# Antibody variants against a helix-turn-helix domain protein

Target, a helix-turn-helix domain protein: MSKVKHKIHYSKLKLARIRAGISQQELSDRSGVPVKSIGNLEQLRRDINRCRVDIVFRLAQALDCSMEDLLDLEKVSYKKG

Starting Fv, with VH and VL each numbered sequentially: VH: QVQLVQSGAEVKKPGASVKVSCKASGYIFIVYGLNWMRQAPGQGLEWMGWISTYTGYSTYADKFQGRVTFTLDTSISTAYMELSRLRSDDTAVYYCARVQTRPGKGVGFIGIWGQGTLVTVSS VL: DVVMTQSPLSLPVTLGQPASISCRSSQSVENLVGESRLHWYLQKPGQSPQLLIYLVSNRASGVPDRFSGSGSGTDFTLKISRVEAEDVGVYYCMQNLHTPRTFGQGTKLEIK

Computed backbone of the complex, before any changes:
């Protein structure tokens, strides 16, 4: 079992919220993003890279972090150089 | 250059209210949230709360809940703190400060501070 | 509320000598990924506070390397290897894991 590889699949949003020490409900209150949406994003049921920019921005500001800390930019790949 | 410029000193009587302004320049106002702190004469720093400059949502420290209101006028890049039902122990220098982030580090902290606004409450 | 306790509260130091300031929290300020959300600020005479160190040990931009921070959990230390005249002021630790965010009571560093 390669448990180290599954660390890359963890939601950056969840990690940022855990780092900030707040609940999903408190993040919802601060950001105005519904708690169900936060849950879906953290569980990777929704791709945060496809969210409206203002949603990601509100979450970042509520967590005192940057949008780069929440986006799954490591999924983006270039084959053309 | 990033700056937060606060309104001038005020003298108030007990029971009155005060509204302190904090005008931002050198960056896009709605990008970073703002914290409010105070410092009584000869005392340490006390966090009053935080406001999202994007949504206007505010979190207040419990001891100020019900007496403090944070508001914004984004058209002039300005935040306001209003403290009501003033008491003599509200005499302090009041500060606004911008959240500062480190991309990739997942950390935000209280970064650039305004110059402070002295509010004196005397009978 | 998490209480942050600093010692000493007054710290007279001879120019060029080291200084050390302790900060203890009443609860752990360590998040679930092992980061202690503990920061240090300096308020120079007549000025607003400025960030010195974030996340225990990271110097803010422009802060000289004579400043260093260490600690974990509930016990933290700020050290100045050689005090200079410009280091005079009040030093505060601050935690931003728990709401409300709280500051230590301050350590006044003076040149004797």
């Amino acid at each position: 079992m390669s448990k180290v590889k599954h660390k890359i699949h963890y939601s950056k949003l969840k990690l940022a919220r855990i780092r900030a020490g707040i609940s999903q409900q408190e993040l919802s209150d601060r950001s105005g993003v519904p708690v169900k949406s936060i849950g879906n994003l953290e569980q990777l049921r929704r791709d945060i890279n496809r969210c409206r920019v203002d949603i990601v921005f509100r979450l970042a500001q509520a967590l005192d972090c940057s949008m780069e800390d929440l986006l799954d930019l490591e999924k983006v790949s270039y084959k053309k150089g | 250059q990033v700056q937060l410029v606060q309104s001038g000193a005020e003298v108030k009587k007990p029971g009155a209210s005060v509204k302190v302004s904090c005008k931002a320049s050198g960056y896009i106002f709605i990008v970073y949230g703002l914290n409010w702190m105070r410092q009584a004469p000869g005392q340490g720093l006390e966090w009053m709360g935080w406001i999202s400059t994007y949504t206007g949502y505010s979190t207040y420290a419990d001891k100020f809940q019900g007496r403090v209101t944070f508001t914004l006028d984004t058209s002039i890049s300005t935040a306001y703190m209003e403290l009501s039902r003033l008491r003599s122990d509200d005499t302090a220098v009041y500060y606004c400060a911008r959240v500062q982030t480190r991309p990739g580090k997942g950390v935000g902290f209280i970064g650039i501070w305004g110059q402070g606004t002295l509010v004196t409450v005397s009978s | 509320d998490v209480v942050m306790t600093q010692s000493p509260l007054s710290l007279p130091v001879t120019l060029g000598q080291p200084a050390s300031i302790s900060c203890r929290s009443s609860q752990s300020v360590e998040n679930l990924v092992g980061e202690s959300r503990l920061h240090w600020y300096l308020q120079k005479p007549g000025q607003s506070p400025q960030l010195l160190i974030y996340l225990v040990s990271n110097r803010a931009s422009g802060v000289p390397d004579r400043f260093s921070g260490s600690g974990s959990g509930t016990d933290f230390t700020l050290k100045i290897s050689r005090v200079e005249a410009e280091d005079v002021g009040v030093y505060y630790c601050m935690q931003n894991l728990h709401t409300p965010r709280t500051f230590g009571q301050g350590t006044k560093l003076e040149i004797k």

All structures and binding outcomes described here were computed, not measured.

## VH Ile28Thr + Thr101Val + Arg102Asp + VL Glu35Asp

VH Thr101 rested on target Cys65, VH Arg102 grazed Asp69, and VH Ile28 had no stable partner. VL Glu35 lay against target Arg19 in a salt bridge. This variant was predicted to bind worse, so the starting design remained the parent sequence.

The shorter VL Asp35 kept the bridge but lost the packing. VH Val101 added target Ser66, while VH Trp50 lost Arg30 and Ala62. No single mutation could be blamed.

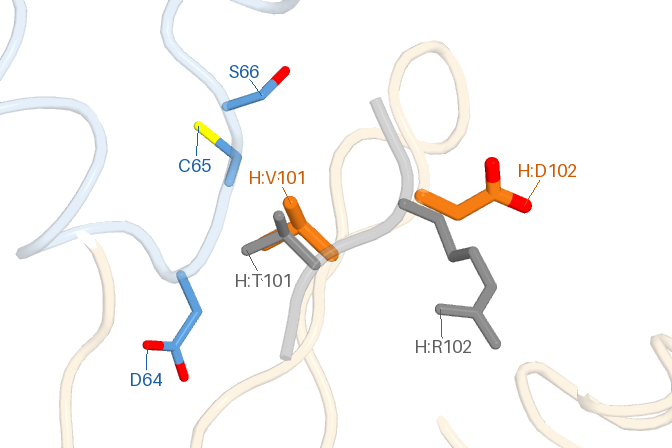
VH Thr101Val and Arg102Asp near target Asp64, Cys65 and Ser66, with old side chains gray, new ones orange and target residues blue. These views use one predicted model apiece and draw its polar contacts as dashes; the text counts only contacts that most of the models share.

## VH Ser52Thr

In CDR-H2, VH Ser52 hydrogen-bonded to target Gln61. The predicted effect of threonine was negative. It leaned on Gln61 without making the bond, perhaps because the extra methyl turned the hydroxyl away.

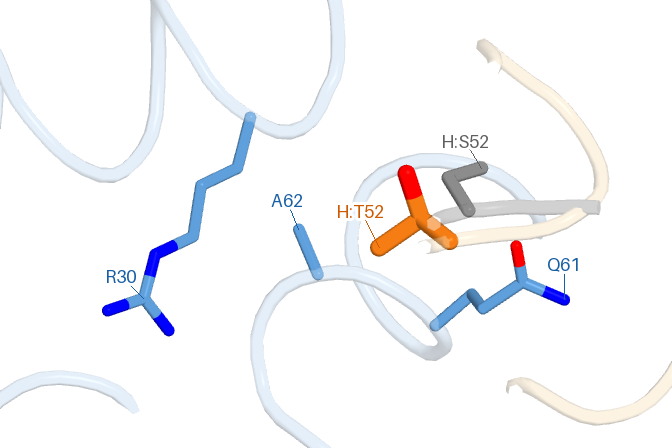
VH Ser52Thr beside target Arg30, Gln61 and Ala62.

## VH Trp50Phe

The indole of VH Trp50 covered target Arg30, Gln61 and Ala62. With phenylalanine, the Fv was far less likely to bind, by the model. The complex could not be placed reliably, leaving no contacts to interpret. Possibly this parent sequence depended on the larger ring's coverage.

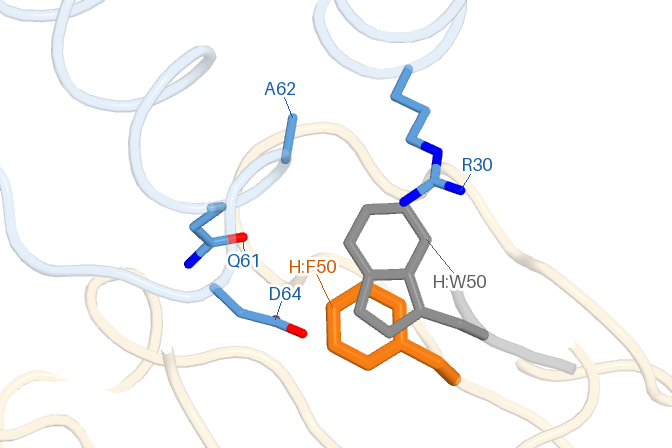
VH Trp50Phe with target Arg30, Gln61, Ala62 and Asp64.

## VH Val99Pro

VH Val99, early in CDR-H3, sat against target Asp64. Proline left predicted binding essentially unchanged and was not retained. It preserved that contact, and the model apparently tolerated losses farther along the loop, including the bond from VH Gly104 to target Asp69.

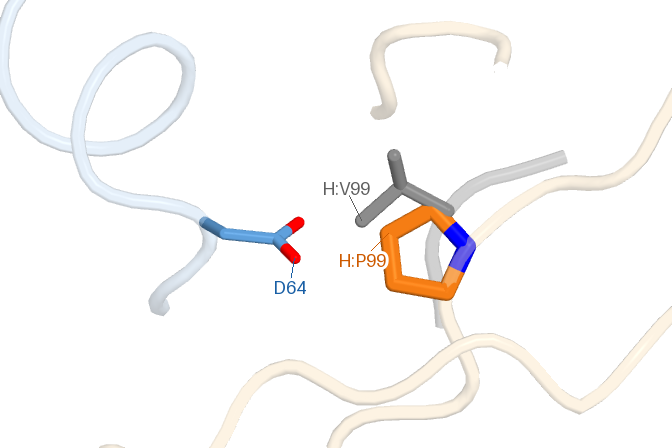
VH Val99Pro next to target Asp64.

## VL Asn31Asp

In CDR-L1, VL Asn31 touched target Arg19 and hydrogen-bonded to its backbone. The aspartate variant was predicted to bind worse. A salt bridge to Arg19 replaced the backbone bond, suggesting that a neutral amide, able to donate a hydrogen bond, was more useful than another acid near VL Glu35.

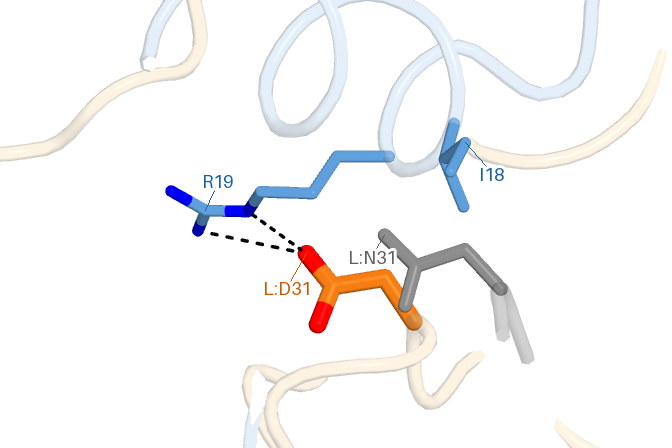
VL Asn31Asp beside target Ile18 and Arg19.

## VH Tyr54Leu

VH Tyr54 lay along a target helix at Asp54, Phe57 and Arg58, its backbone bonded to Gln61. Leucine had a negative predicted effect. It kept all of these except Asp54, so the longer reach of the aromatic side chain probably mattered.

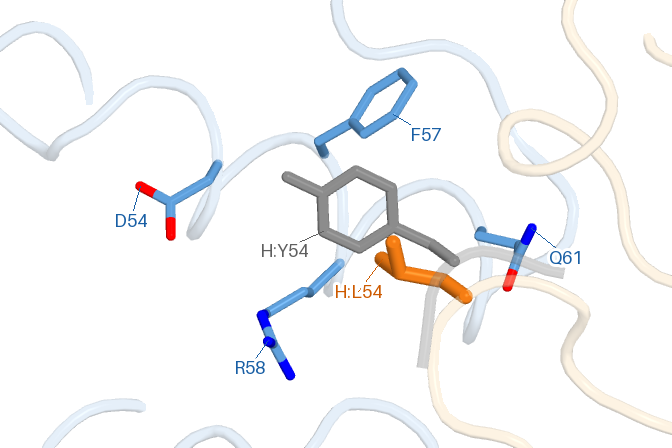
VH Tyr54Leu with target Asp54, Phe57, Arg58 and Gln61.

## VH Trp50Phe + Lys105Tyr + Val107Pro

VH Trp50 covered target Arg30, Gln61 and Ala62. In CDR-H3, VH Lys105 only brushed target Arg19 and Asp69, as VH Val107 did Asp64. The combination was predicted to bind better and became the parent sequence.

VH Pro107 settled onto target Ala16, Arg19 and Ala20, and the VH Tyr105 backbone bonded to Arg19 and Asp69. VH Phe50 hardly reached the target. Since it had been harmful alone, the CDR-H3 mutations presumably compensated, perhaps with proline stiffening the loop against the helix.

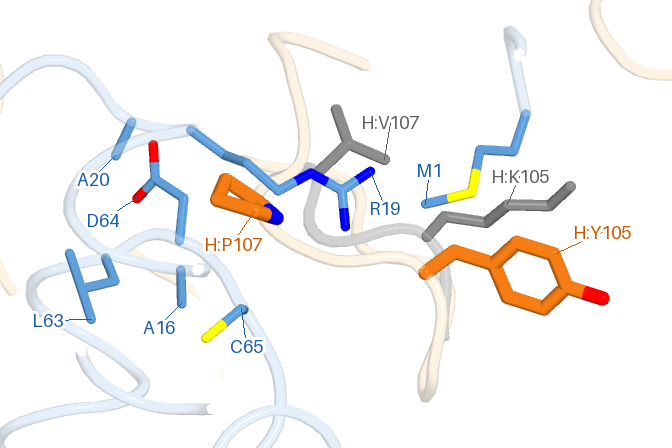
VH Val107Pro and Lys105Tyr near target Ala16, Arg19, Ala20 and Asp64.

## VH Val31Ala + Ser52Thr + Tyr105His + VL Leu97Asp

The VH Val31 backbone and VH Ser52 bonded to target Gln61, the VH Tyr105 backbone held Arg19 and Asp69, and VL Leu97 rested on Gly21. By the model, this variant was less likely to bind.

VH Ala31 kept its bond, but VH Thr52 made none, VH His105 held only target Asp69, and VL Asp97 scarcely met Gly21. Any of these losses could have contributed.

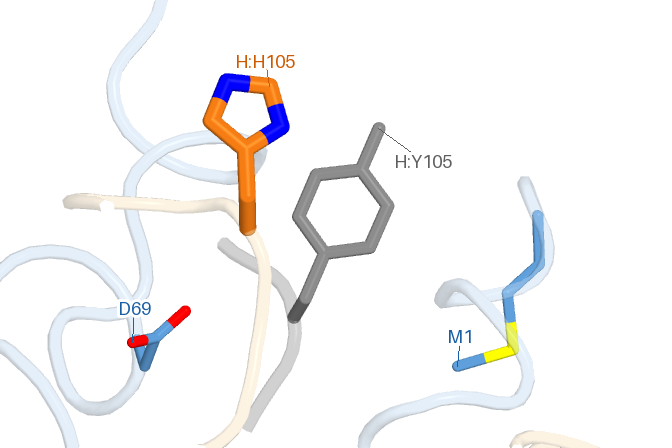
VH Tyr105His with target Met1 and Asp69.

## VH Tyr105Arg

Here only VH Tyr105 changed, with its main-chain bonds to target Arg19 and Asp69. The predicted effect was negative. Arginine retained just the Arg19 bond and formed no salt bridge with Asp69. The side chain may have mattered mainly through how it positioned the backbone.

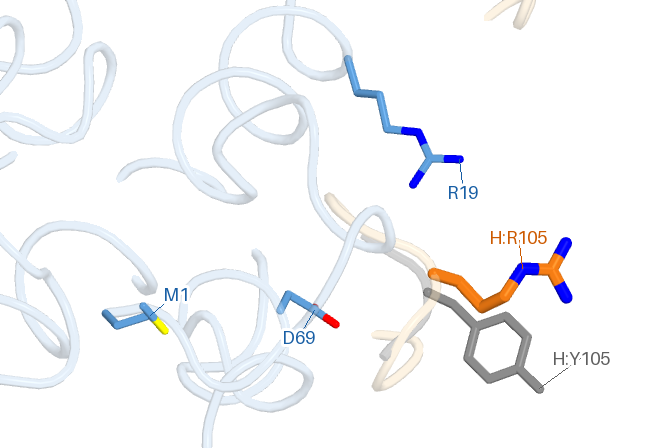
VH Tyr105Arg near target Met1, Arg19 and Asp69.

## VL Val33Ile + Gly34Leu + Tyr54Glu

VL Val33 touched target His6 and Leu15, whereas VL Gly34 and the framework residue VL Tyr54 had no lasting contacts. The variant was predicted to bind worse.

VL Ile33 shifted onto target Tyr10, Leu15 and Arg19, and the other new residues found no partner. Hydrogen bonds disappeared across VH, including that from VH Tyr105 to target Arg19, hinting at a change in how the Fv was seated.

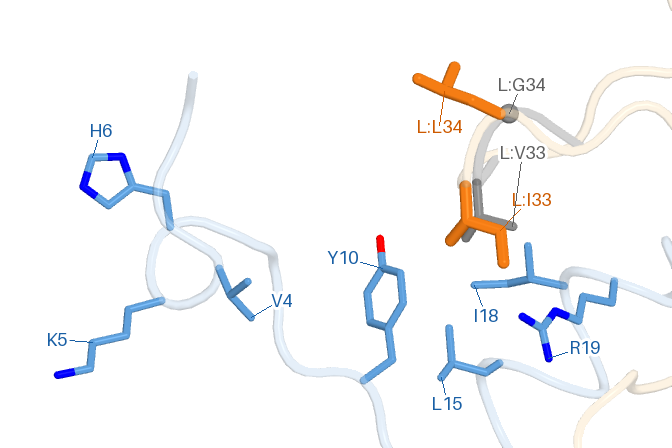
VL Val33Ile and Gly34Leu near target His6, Tyr10, Leu15 and Arg19.

## VH Tyr32Thr + Tyr105Leu + VL Asn58His + Asn96Trp

VH Tyr32 skimmed target Gln61, VL Asn96 skimmed Ala20, and VL Asn58 had no stable partner. The VH Tyr105 backbone bonded to target Arg19 and Asp69. Together the mutations made binding less likely, by the model.

VH Leu105 preserved those bonds, and the others stayed peripheral. However, VL Arg101 lost its salt bridge to target Asp64, possibly disturbed by the bulky VL Trp96 in the same loop.

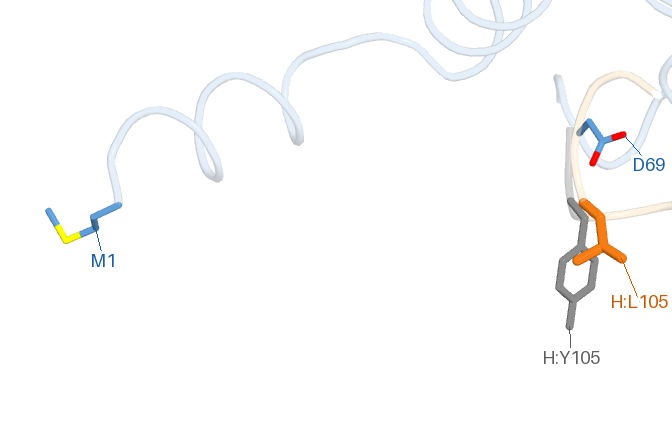
VH Tyr105Leu with target Met1 and Asp69.

## VH Ile28Thr + Phe50Arg + Ser52Thr + Thr101Arg

VH Phe50 made glancing contact with target Gln61 and Asp64, VH Ser52 bonded to Gln61, and VH Thr101 rested on Cys65. VH Ile28 had no regular partner. The predicted effect was positive, and this variant became the parent sequence.

VH Arg50 formed a salt bridge with target Asp64 and lay against Arg30 despite their like charges. VH Arg101 bonded to target Gln61 and the backbone of Asp64 and Cys65. Several binder backbone bonds to Gln61 went, while VH Thr55 gained a bond to the target's Arg30 backbone and VH Thr59 to Glu26. The arginines plausibly outweighed VH Ser52Thr, earlier unfavorable alone, although neither was isolated.

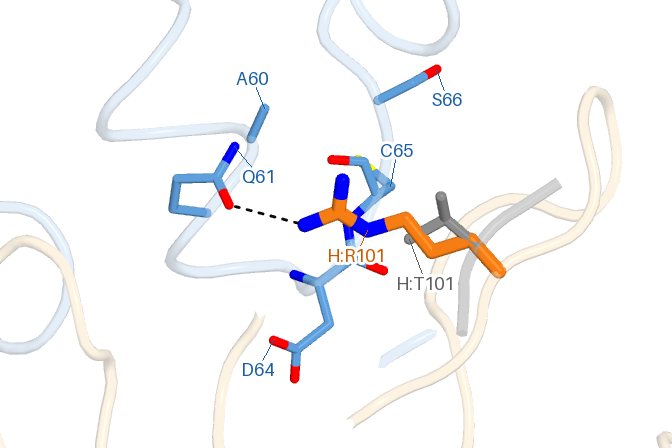
VH Thr101Arg beside target Gln61, Asp64, Cys65 and Ser66.

## VH Gly108Ser

VH Gly108 bonded to target Asp64, backbone to backbone. With serine, the Fv was predicted to bind worse. That bond survived and the hydroxyl added another to the same backbone, but VH Arg101 lost its own. Serine may have competed with the arginine or strained a conformation suited to glycine.

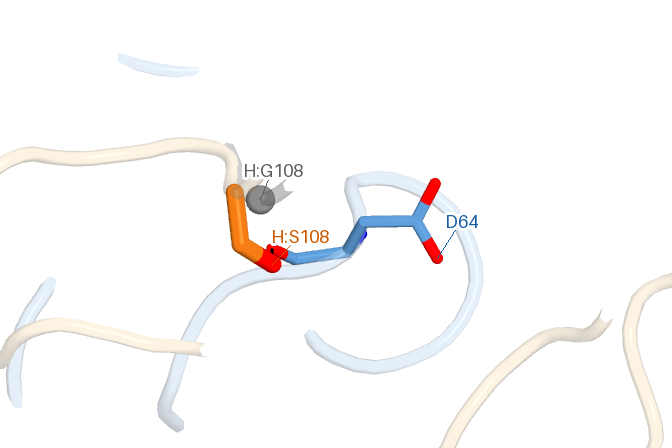
VH Gly108Ser next to target Asp64.

## VH Thr52Asn + Tyr54Phe + Pro107Val + VL Val33Leu

VH Thr52 touched target Gln61, and VH Tyr54 spanned Phe57, Arg58 and Gln61. VH Pro107 covered target Ala16, Arg19 and Ala20, while VL Val33 met Tyr10 and Leu15. The predicted effect was strongly negative.

VH Asn52 and VH Phe54 no longer sat firmly on target Gln61, VH Val107 missed Ala16, and VL Leu33 traded Tyr10 for Ile18 and Arg19. Loosening both VH loops together probably contributed.

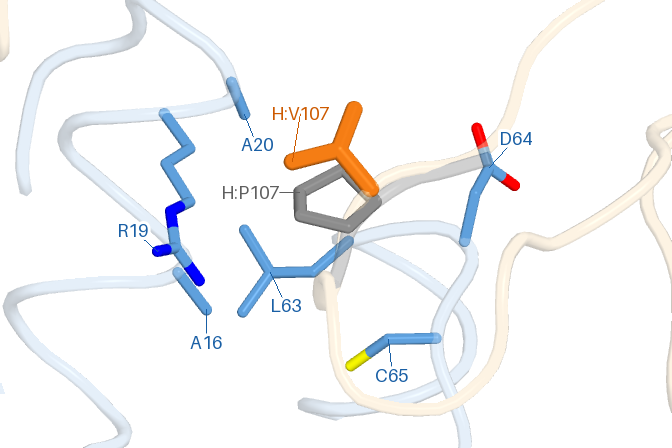
VH Pro107Val with target Ala16, Arg19, Ala20 and Leu63 to Cys65.

## VH Thr55Val + Arg101Thr + Tyr105Asn + VL Val33Leu

Hydrogen bonds linked VH Thr55 to target Arg30, VH Arg101 to Gln61, Asp64 and Cys65, and the VH Tyr105 backbone to Arg19. VL Val33 touched target Tyr10 and Leu15. This variant was predicted to bind far worse.

All those bonds vanished, although VH Val55, VH Thr101 and VL Leu33 still lay against the target. Binder backbone bonds to target Gln61 returned but apparently could not make up for the loss.

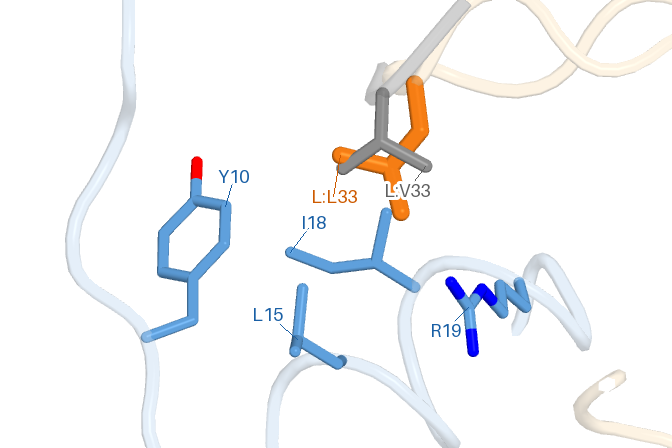
VL Val33Leu near target Tyr10, Leu15, Ile18 and Arg19.

## VH Tyr57Phe + Val99Ala + Tyr105His + Pro107Leu

VH Tyr57 lay on target Asp29 and Arg30, VH Val99 on Asp64, and VH Pro107 on Ala16, Arg19 and Ala20. The VH Tyr105 backbone held Arg19. The model rated the variant less likely to bind.

VH Phe57 and VH Ala99 kept their contacts. VH His105 lost its bond, VH Leu107 left the helix, and VH Gly108 released target Asp64, pointing to a displaced CDR-H3.

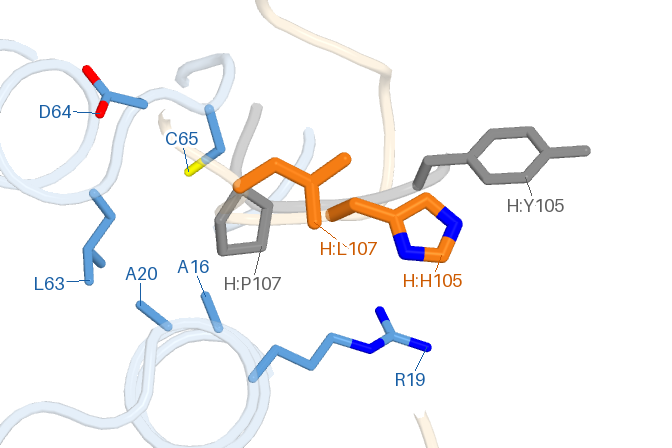
VH Pro107Leu and Tyr105His near target Ala16, Arg19, Ala20 and Asp64.

## VH Phe109Trp

VH Phe109, late in CDR-H3, had no persistent contact with the target. The tryptophan variant was predicted to bind better and became the parent sequence.

VH Trp109 found no target partner either, and VH Arg101 even lost its bonds to the backbone of target Asp64 and Cys65. The contacts did not explain the gain, though better support of the loop from within the Fv was one possibility.

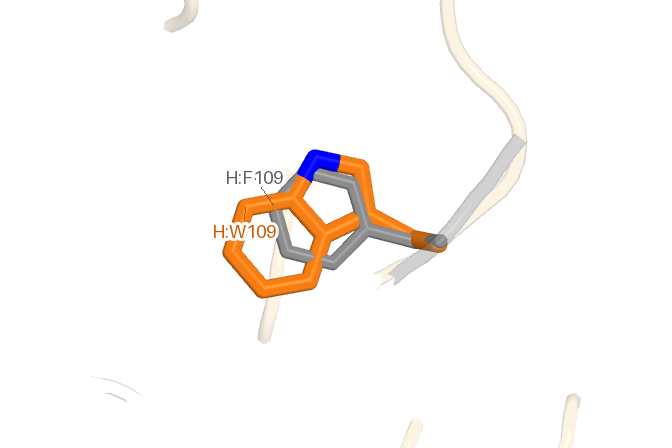
VH Phe109Trp, with no target residue close enough to be drawn.

## VH Pro107Val

VH Pro107 still sat on target Ala16, Arg19 and Ala20. Valine alone made the Fv far less likely to bind, by the model. It lost Ala16, and VH Tyr105 lost its backbone bond to target Arg19. Proline probably both fitted this shallow surface and shaped the neighboring backbone, which would also account for leucine leaving the helix earlier.

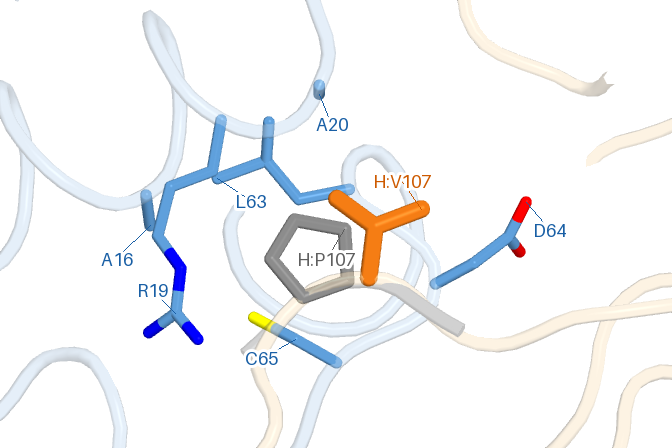
VH Pro107Val beside target Ala16, Arg19, Ala20 and Asp64.

## VH Ile28Thr + Trp50Arg + Ser52Thr + Thr101Arg + Lys105Tyr + Val107Pro + Phe109Trp

The best design carried these mutations, with VL unchanged. It was predicted to bind far better than the starting Fv, and its interface was modelled with confidence.

Final sequence: VH: QVQLVQSGAEVKKPGASVKVSCKASGYTFIVYGLNWMRQAPGQGLEWMGRITTYTGYSTYADKFQGRVTFTLDTSISTAYMELSRLRSDDTAVYYCARVQRRPGYGPGWIGIWGQGTLVTVSS VL: DVVMTQSPLSLPVTLGQPASISCRSSQSVENLVGESRLHWYLQKPGQSPQLLIYLVSNRASGVPDRFSGSGSGTDFTLKISRVEAEDVGVYYCMQNLHTPRTFGQGTKLEIK

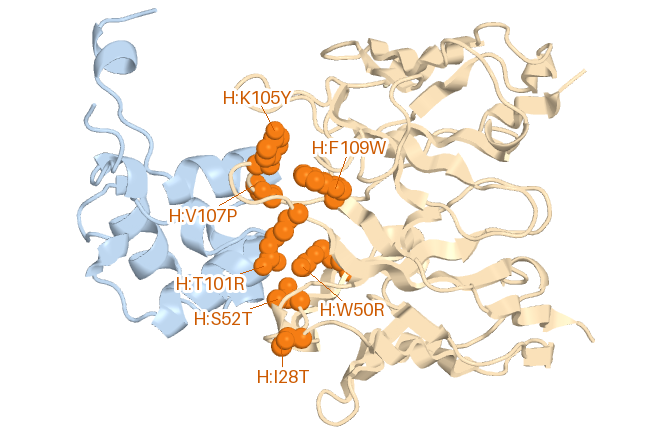
The whole final complex, with the target pale blue, the binder pale orange and side chains that differ from the start as orange spheres.

## What the predictions favored

In CDR-H3, the predictions favored VH Pro107 against target Ala16, Arg19 and Ala20, surrounded by backbone hydrogen bonds: VH Gly104 and Gly106 to target Asp69, VH Tyr105 to Arg19, and VH Gly108 to Asp64. Tryptophan was preferred to phenylalanine at VH 109, apparently indirectly.

Around target Asp64 and Cys65, the favored design had long, basic side chains, VH Arg50 and Arg101, although they arrived together. CDR-H2 also supplied aromatic rings, VH Tyr54 on target Phe57, Arg58 and Gln61 and VH Tyr57 on Asp29 and Arg30, along with hydrogen-bonding hydroxyls at VH Thr55 and Thr59. CDR-L1 surrounded target Arg19 with VL Asn31, Glu35 and Arg37, while the aliphatic VL Leu32 and Val33 covered target Ile18 and Leu15.

As single mutations, VH Pro107Val, Gly108Ser, Tyr105Arg and Tyr54Leu were disfavored, as was VL Asn31Asp, even where a new hydrogen bond or salt bridge appeared. VH Trp50Phe and Ser52Thr were also unfavorable alone, yet each featured in an improved combination, so the predictions favored them only alongside other mutations.